The binder covers a largely hydrophobic surface of a bacterial ester cyclase, where helices meet neighbouring loops and strands. It is a nanobody, with three binding loops called CDR1, CDR2 and CDR3.

Target sequence: MAVIRRWCDEGWTKGHVDVADEIIHPNFKVHGAGGQVVEPGIEGLKQLIQTWRTGFPDAVQRVDDIFAVGDKVCVRLTWEGTHLGEFLGVPPSGKKVSVGTIGIDRVVDGKVVEGWGELDMYGLFMTIGGIKSTTESGG

Starting binder sequence: EVQLQASGGGLVQAGGSLRLSCAASRSIGEDSSNGWYRQAPGKQRELVASIFIFDETRYPDSVKGRFAISRDNAENTVYLQMNSLKPEDTAVYYCNTINLMYGNFWGQGTQVTVSS

The predicted pose of the binder on its target:
């Protein structure tokens, strides 16, 4: 559990991305929706964090619940930030965003080796104006 | 490991067209987003096109109506159609693929030069 708390606080909230060199296994695997498995590498994760922090420089990850069973840690967290920078082509909107997520991380010998998680991408982009669909208009 | 290869650059006359391609070595899911960026000498890299989930697209005013991003998920390839090119479009063009849970992956650049 301490490794996951450190990742959330030092890596994501404080932006100290070099902590990944200490706590993320280089062959870390992420399991996505639809069964995709990706090996982002430590550099891919660092660039991802920088992308999030460019769009949301005040972002924090708050750990709401955390528990472990065997080598897996389940974490429920709230990610919060204000859209103050360009994010994936969406100019800063000034909107405040709060996204809850539940993830599972497998930790072996003090390193994160595997992860499962989901993020409400559609809700995020609707909030900041990235998606303009009007399917409810009956068009 | 995801690797990206951008291609299709070259020299073109003002008013002409080019189509850039960015091939990924594997899919990282249909919930990924793609972007095309450019960097002219002495300038910061700037976004010129992005495509999100459900194929929502965005363009800065400097290229809107002239550039079009598209993708073929079966081929893991993203395209940038550039029309009505101007000398100020001269730059190195880069592509990326990003999944906000998995990582942000960049390709090497391809040079586009627009002569007057």
């Amino acid at each position: 559990m301490a490794v996951i708390r450190r990742w959330c606080d030092e890596g994501w909230t404080k932006g100290h991305v070099d902590v990944a060199d200490e706590i993320i296994h280089p062959n870390f695997k992420v399991h996505g929706a639809g069964g995709q498995v990706v090996e982002p590498g430590i550099e891919g994760l660092k660039q991802l964090i920088q992308t999030w922090r460019t769009g949301f420089p005040d972002a924090v990850q708050r750990v709401d619940d955390i528990f472990a069973v065997g080598d897996k840690v389940c974490v429920r967290l709230t990610w919060e930030g204000t859209h103050l920078g360009e994010f994936l082509g969406v100019p800063p909107s000034g909107k405040k965003v709060s996204v809850g997520t539940i993830g599972i991380d497998r930790v072996v010998d003090g390193k994160v080796v595997e992860g499962w998680g989901e993020l409400d991408m559609y809700g995020l982009f609707m909030t900041i104006g990235g998606i303009k669909s009007t399917t409810e208009s009956g068009g | 490991e995801v690797q990206l290869q951008a291609s299709g650059g070259g020299l073109v006359q003002a008013g002409g067209s080019l189509r850039l391609s960015c091939a990924a070595s594997r899919s990282i899911g249909e919930d990924s987003s793609n972007g095309w960026y450019r960097q002219a000498p002495g300038k910061q890299r700037e976004l010129v096109a992005s495509i999100f989930i459900f194929d929502e697209t965005r363009y800065p005013d400097s290229v809107k109506g002239r550039f079009a991003i598209s993708r073929d998920n079966a081929e893991n390839t993203v395209y940038l159609q550039m029309n009505s090119l101007k000398p100020e479009d001269t730059a190195v063009y880069y592509c990326n693929t990003i999944n906000l849970m998995y990582g942000n992956f960049w390709g090497q650049g391809t040079q586009v030069t627009v002569s007057s």

Every structure and binding effect described here is computed rather than measured. Numbering runs sequentially along each chain, not by an antibody scheme. All replacements are in the binder, and each round starts from, and is compared with, the best design so far.

## Round 1: positions 33 and 52

Q: Binder Ser33 grazes target Leu88, while Phe52 rests against target Leu88, Val90 and Gly130. What does Ser33→Tyr/Phe52→Leu do?

A: Computed binding goes up, and both replacements are carried forward. Tyr33 now lies against target Leu88, while Leu52 keeps only Gly130. The new ring may take over covering Leu88, though neither replacement is tested alone.

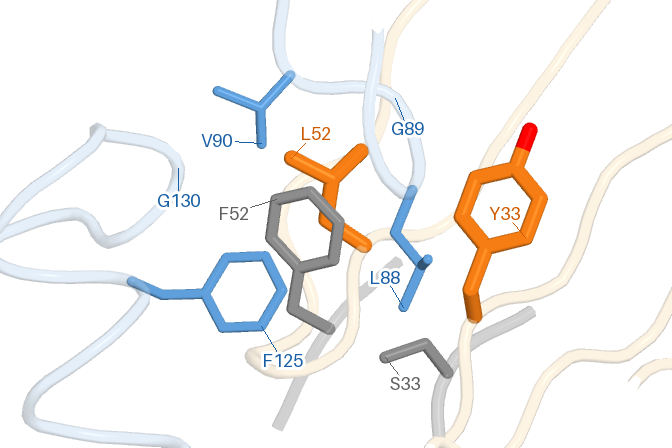
Ser33→Tyr/Phe52→Leu, with old side chains gray, new ones orange, and target residues, including Leu88, Val90 and Gly130, blue. Only one of the repeated predictions is pictured each time, with dashes for its possible hydrogen bonds; the text counts only contacts that most of the models share.

## Round 2: positions 54 and 56

Q: Binder Phe54 sits among target Met121, Tyr122, Phe125 and Ile131, and Glu56 touches target Lys132. How does Phe54→Arg/Glu56→Ile fare?

A: It is less likely to bind, by the model. Arg54 hydrogen-bonds to target Tyr122 and Ile56 reaches target Ile131, but these probably cannot make up for removing a ring from a hydrophobic patch.

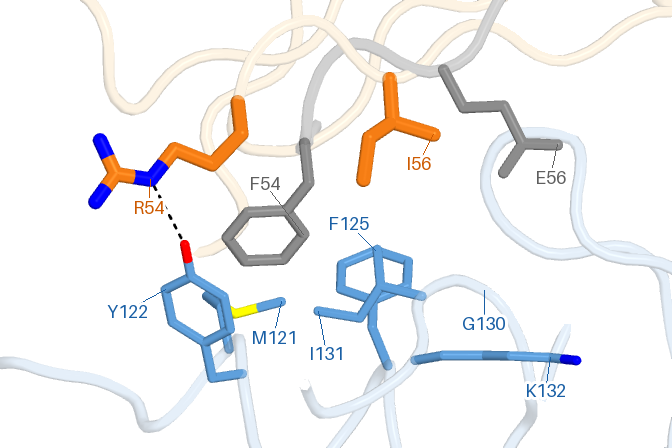
Phe54→Arg/Glu56→Ile beside target Met121, Tyr122, Phe125, Ile131 and Lys132.

## Round 3: position 98

Q: In CDR3, Ile98 leans on target Thr51 and Leu88. What follows from Ile98→Pro?

A: Computed binding goes down sharply. Pro98 holds no lasting contact, the binder shifts, and its Leu100 loses target Trp52 and Phe87. Proline restricts the backbone and lacks an amide hydrogen, so it may distort the loop that presents Leu100.

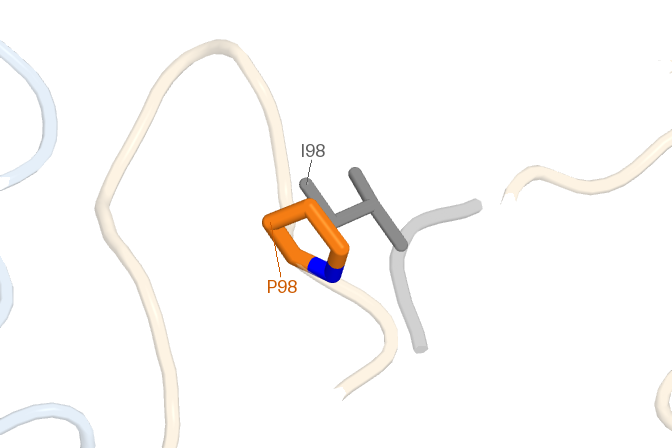
Ile98→Pro with the two binders overlaid and no target residue drawn.

## Round 4: positions 98 and 102

Q: Binder Ile98 touches target Thr51 and Leu88; Tyr102 meets target Val30, Gly32 and Val38 and hydrogen-bonds to the Gly32 backbone. What about Ile98→Leu/Tyr102→Ile?

A: The pair is expected to reduce affinity. Leu98 keeps its partners and adds target Leu48, while Ile102 retains only Val38. Binder Asn104 loses target Leu48, and binder Phe105 loses target Gly44. CDR3 may sit less snugly, though either replacement could be responsible.

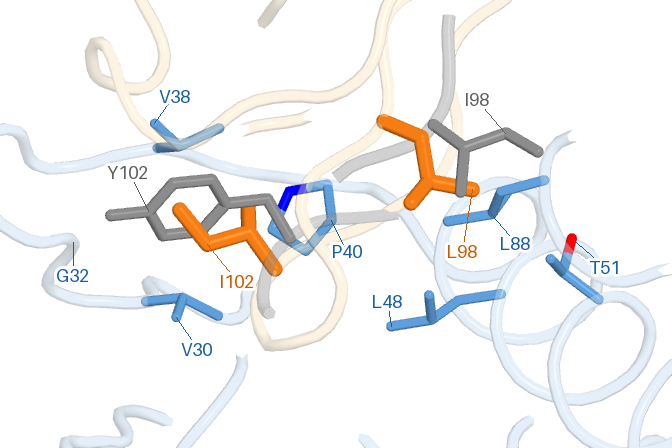
Ile98→Leu/Tyr102→Ile with target Val30, Gly32, Val38, Leu48, Thr51 and Leu88.

## Round 5: positions 29 and 102

Q: Binder Gly29 only brushes target Gln36, whereas Tyr102 engages target Val30, Gly32 and Val38. Where does Gly29→Ile/Tyr102→Asn lead?

A: It is predicted to be tolerated, with binding about unchanged, and is not kept. Ile29 finds no regular partner, Asn102 touches only target Val38, and binder Ile28 also gains Val38. The tyrosine's ring and hydrogen bond appear dispensable here.

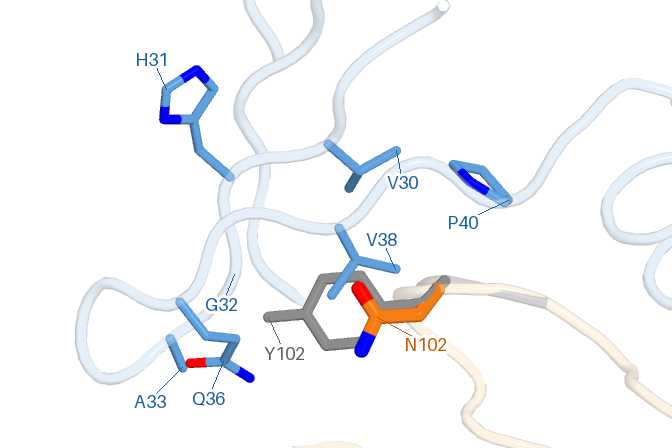
Tyr102→Asn near target Val30, Gly32, Gln36 and Val38.

## Round 6: positions 98 and 100

Q: Binder Leu100 nestles among target Trp52, Phe87, Leu88, Leu119, Met121 and Phe125, with Ile98 against target Thr51 and Leu88. What happens with Ile98→Tyr/Leu100→Met?

A: It is predicted to be severely damaging. The binder cannot be placed reliably, so there are no new contacts to interpret. A bulky tyrosine might crowd the site, or methionine might fill the pocket less well than branched leucine.

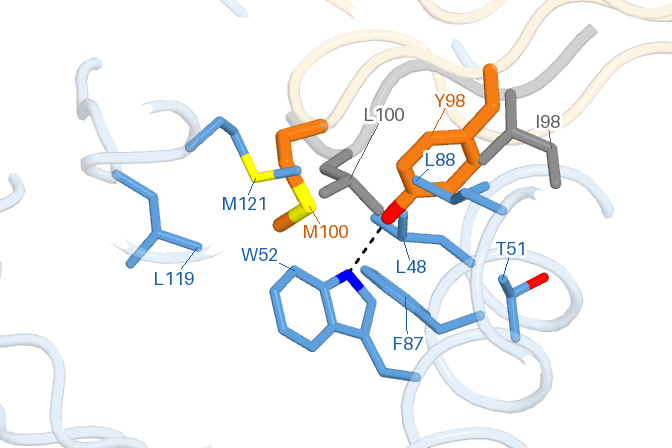
Ile98→Tyr/Leu100→Met with target Thr51, Trp52, Phe87, Leu88 and Met121.

## Round 7: positions 33 and 102

Q: Binder Tyr33 covers target Leu88, and Tyr102 lies by target Val30, Gly32 and Val38. What is the effect of Tyr33→Asp/Tyr102→Asn?

A: Computed binding goes down. Asp33 still touches target Leu88, and Asn102 meets only target Val30. Since Asn102 is tolerated in round 5, albeit with a different companion, the likelier cause is a charge placed against hydrophobic Leu88.

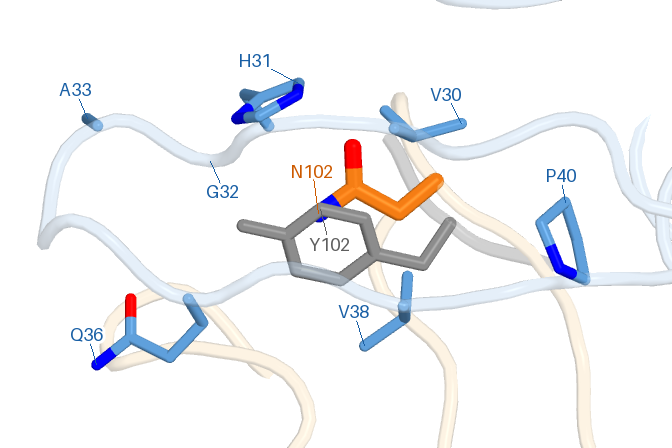
Tyr102→Asn beside target Val30, Gly32 and Val38.

## Round 8: positions 54 and 98

Q: Binder Phe54 contacts target Met121, Tyr122, Phe125 and Ile131, and Ile98 contacts target Thr51 and Leu88. How does Phe54→Met/Ile98→Leu compare?

A: By the model, this variant is less likely to bind. Leu98 keeps the same partners, but Met54 loses target Met121 and Phe125. Hydrophobicity alone may not substitute for a broad ring, although Leu98, shared with round 4, could also contribute.

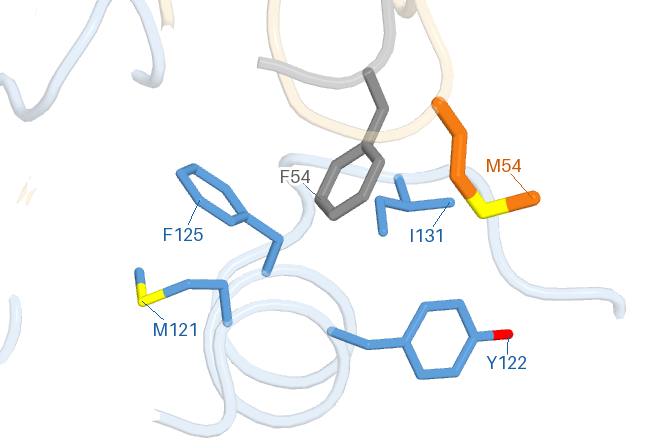
Phe54→Met with target Met121, Tyr122, Phe125 and Ile131.

## Round 9: position 29

Q: Binder Gly29 makes only glancing contact with target Gln36. What comes of Gly29→Ser?

A: It is expected to reduce affinity. Ser29 has no persistent target contact. Elsewhere, binder Leu100 gains a backbone hydrogen bond to target Trp52 but loses Leu119, among other exchanges. The contacts do not clearly explain this result.

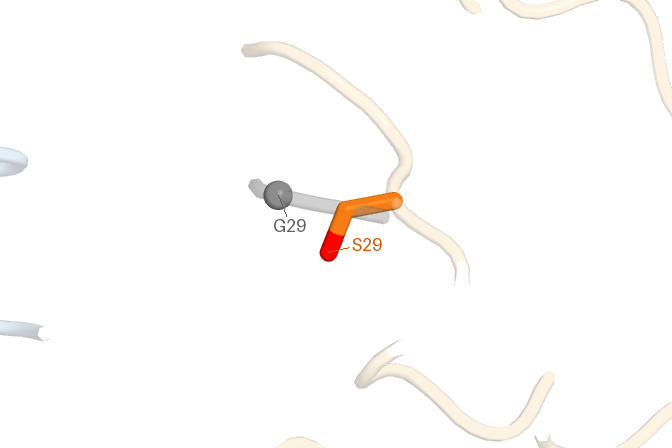
Gly29→Ser with the two binders overlaid and no target residue drawn.

## Round 10: positions 53 and 54

Q: Binder Ile53 and Phe54 share target Met121 and Phe125, and Phe54 also reaches Tyr122 and Ile131. What does Ile53→Leu/Phe54→Ile bring?

A: The change is predicted to be damaging. Leu53 meets target Met121, Tyr122 and Ile131, while Ile54 keeps only Ile131. Binder Tyr33 and Leu52 pick up target Phe125, but the rearranged side chains probably fit the patch less well.

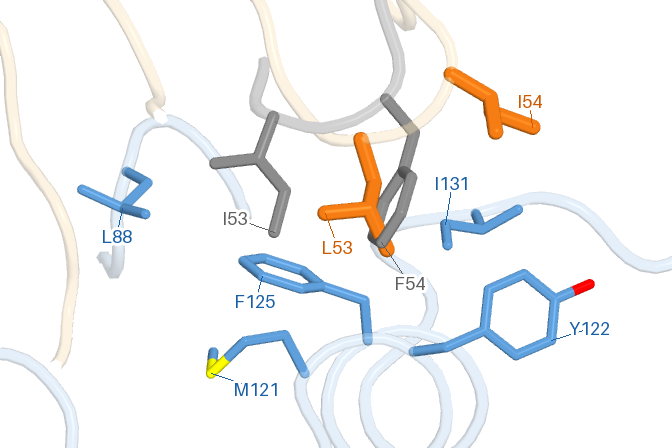
Ile53→Leu/Phe54→Ile near target Met121, Tyr122, Phe125 and Ile131.

## Round 11: positions 52 and 104

Q: Binder Leu52 touches target Gly130. Binder Asn104 lies against target Gln47 and Leu48, hydrogen-bonds to Thr51, and bonds backbone to backbone with Gly44. What about Leu52→Ser/Asn104→Arg?

A: The variant is far less likely to bind, by the model, and no dependable arrangement of the complex emerges. Arginine may be too long to sit against the target helix, though the loss of binder Leu52 could matter too.

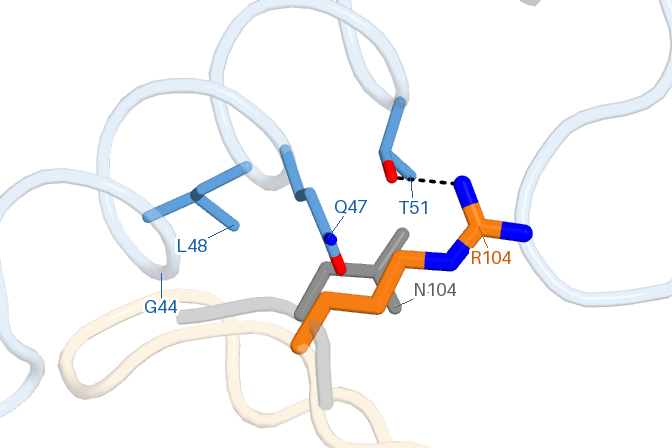
Asn104→Arg with target Gly44, Gln47, Leu48 and Thr51.

## Round 12: positions 54 and 99

Q: Binder Phe54 spans target Met121, Tyr122, Phe125 and Ile131, while Asn99 skims target Leu48. How does Phe54→Arg/Asn99→Asp turn out?

A: Computed binding goes down steeply. Arg54 retains only target Tyr122, binder Ile53 loses target Phe125, and Asp99 still hardly reaches Leu48. Losing the ring probably hurts, and a new negative charge near a nonpolar surface may add to the cost.

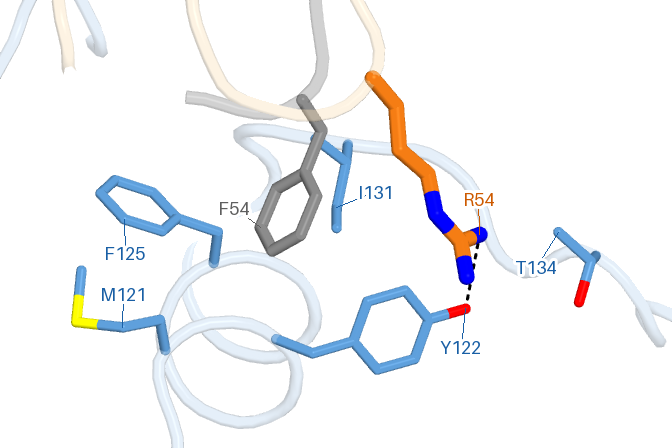
Phe54→Arg beside target Met121, Tyr122, Phe125 and Ile131.

## Round 13: positions 104 and 105

Q: Binder Asn104 hydrogen-bonds to target Gly44 and Thr51 and touches Gln47 and Leu48; Phe105 rests on target Pro40 and Gly44. What does Asn104→Ser/Phe105→Tyr do?

A: It is expected to enhance affinity, and both replacements join the best design so far. Ser104 preserves the asparagine's contacts, while Tyr105 keeps the ring's partners and adds a hydrogen bond to the target's Pro40 backbone. That bond is a plausible reason, but the smaller serine may help as well.

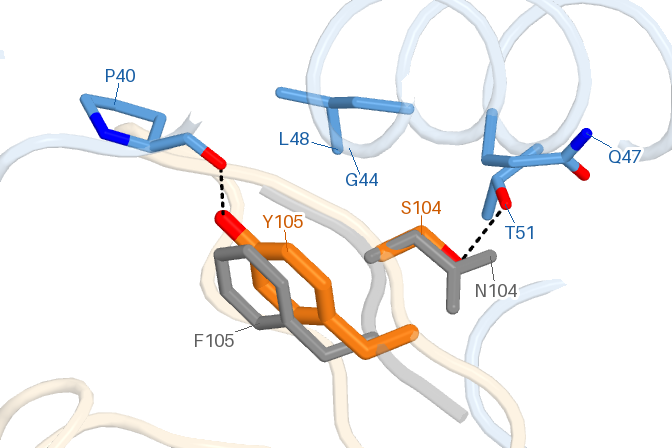
Asn104→Ser/Phe105→Tyr with target Pro40, Gly44, Gln47, Leu48 and Thr51.

## Round 14: positions 53 and 54

Q: Binder Ile53 still meets target Met121 and Phe125, and Phe54 meets those plus Tyr122 and Ile131. What results from Ile53→Leu/Phe54→Arg?

A: The pair is predicted to be damaging. Leu53 keeps its partners and adds target Tyr122, while Arg54 touches only target Tyr122 and Thr134. Extra contact next door apparently does not compensate for the missing ring.

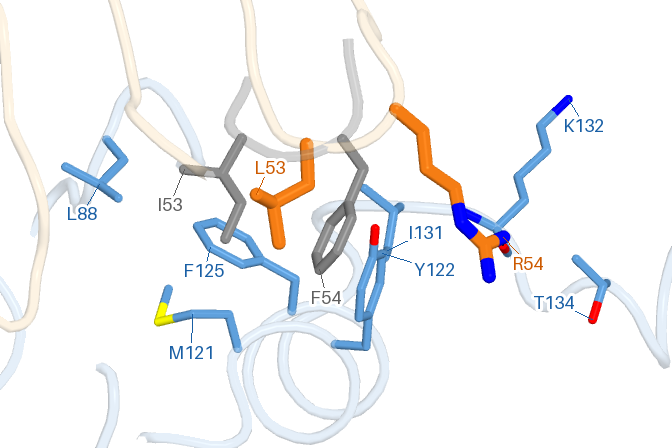
Ile53→Leu/Phe54→Arg near target Met121, Tyr122, Phe125, Ile131 and Thr134.

## Round 15: position 102

Q: Binder Tyr102 now touches target Val30, Val38 and Pro40 and hydrogen-bonds to the Gly32 backbone. How does Tyr102→Ile fare?

A: It is predicted to be advantageous and is carried forward. Ile102 keeps only target Val38 and Pro40, so the contacts alone do not explain the gain; a compact aliphatic group may simply suit that spot. This casts suspicion on Leu98 in round 4, although binder positions 104 and 105 also differ between the two rounds.

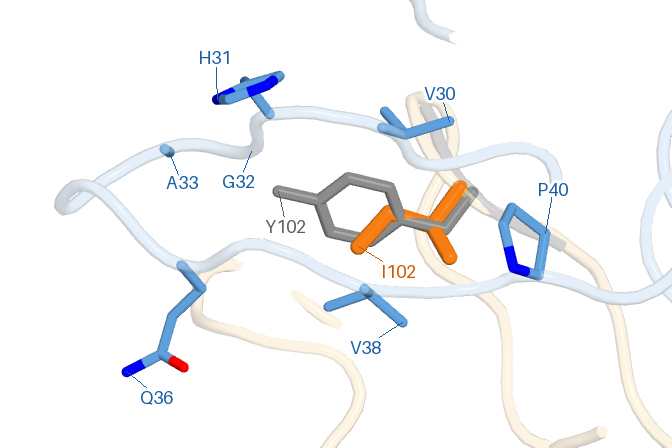
Tyr102→Ile beside target Val30, Gly32, Val38 and Pro40.

## Round 16: positions 102 and 103

Q: Binder Ile102 rests against target Val38 and Pro40, and Gly103 lightly contacts target Gly44 and Leu48. What follows from Ile102→Leu/Gly103→Arg?

A: It is expected to reduce affinity greatly, and the binder's placement becomes uncertain. Position 103 may have no room for arginine, or may need glycine's backbone freedom, though an effect of Leu102 cannot be excluded.

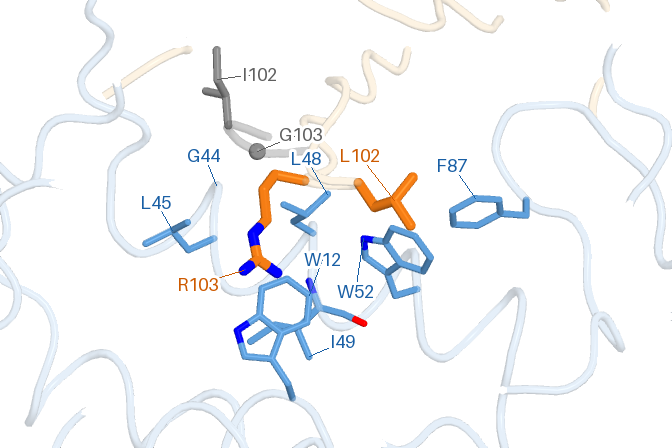
Ile102→Leu/Gly103→Arg overlaid on the earlier complex, with target Trp12, Gly44, Leu45, Leu48 and Trp52.

## What this target wants

The overall best design comes from round 15 and carries Ser33→Tyr/Phe52→Leu/Tyr102→Ile/Asn104→Ser/Phe105→Tyr. By the model, it is far more likely to bind than the starting design, and its interface is predicted with moderate confidence.

Final binder sequence: EVQLQASGGGLVQAGGSLRLSCAASRSIGEDSYNGWYRQAPGKQRELVASILIFDETRYPDSVKGRFAISRDNAENTVYLQMNSLKPEDTAVYYCNTINLMIGSYWGQGTQVTVSS

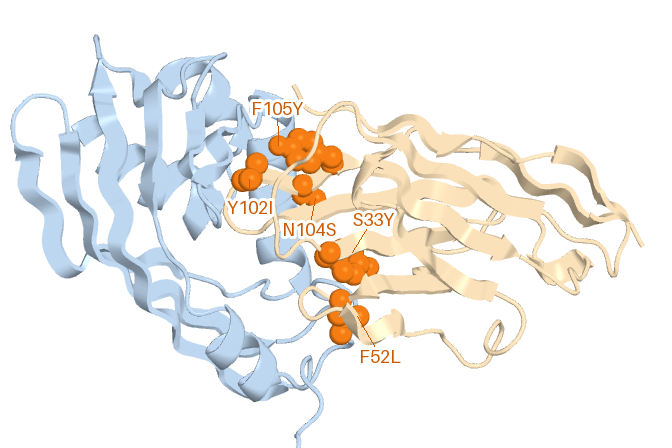
The whole final complex, with the target pale blue, the binder pale orange, and side chains that differ from the start as orange spheres.

The predictions favor a hydrophobic centre. Binder Leu100 occupies the pocket around target Trp52, Phe87 and Leu88, with Ile98 and Tyr33 also covering Leu88. Binder Ile53 and an aromatic Phe54 cover the patch around target Met121 and Phe125. Every variant lacking Phe54 has lower computed binding, though each carries a second replacement. Binder Met101, which lies along target Gly117 to Leu119, goes untested.

Around that centre, the predictions favor compact, nonpolar Ile102 against target Val38 and Pro40, a small polar residue at binder position 104 bonding to target Thr51, and Tyr105 bonding to the target's Pro40 backbone. They also favor keeping the binder's glycines at 29 and 103.

They argue against proline at binder position 98 and, on the weaker evidence of paired replacements, against tyrosine at 98, charges at 33, 54 and 99, and arginine at 103 or 104. On this surface, a well-fitting nonpolar side chain often seems to matter more to predicted binding than an extra hydrogen bond.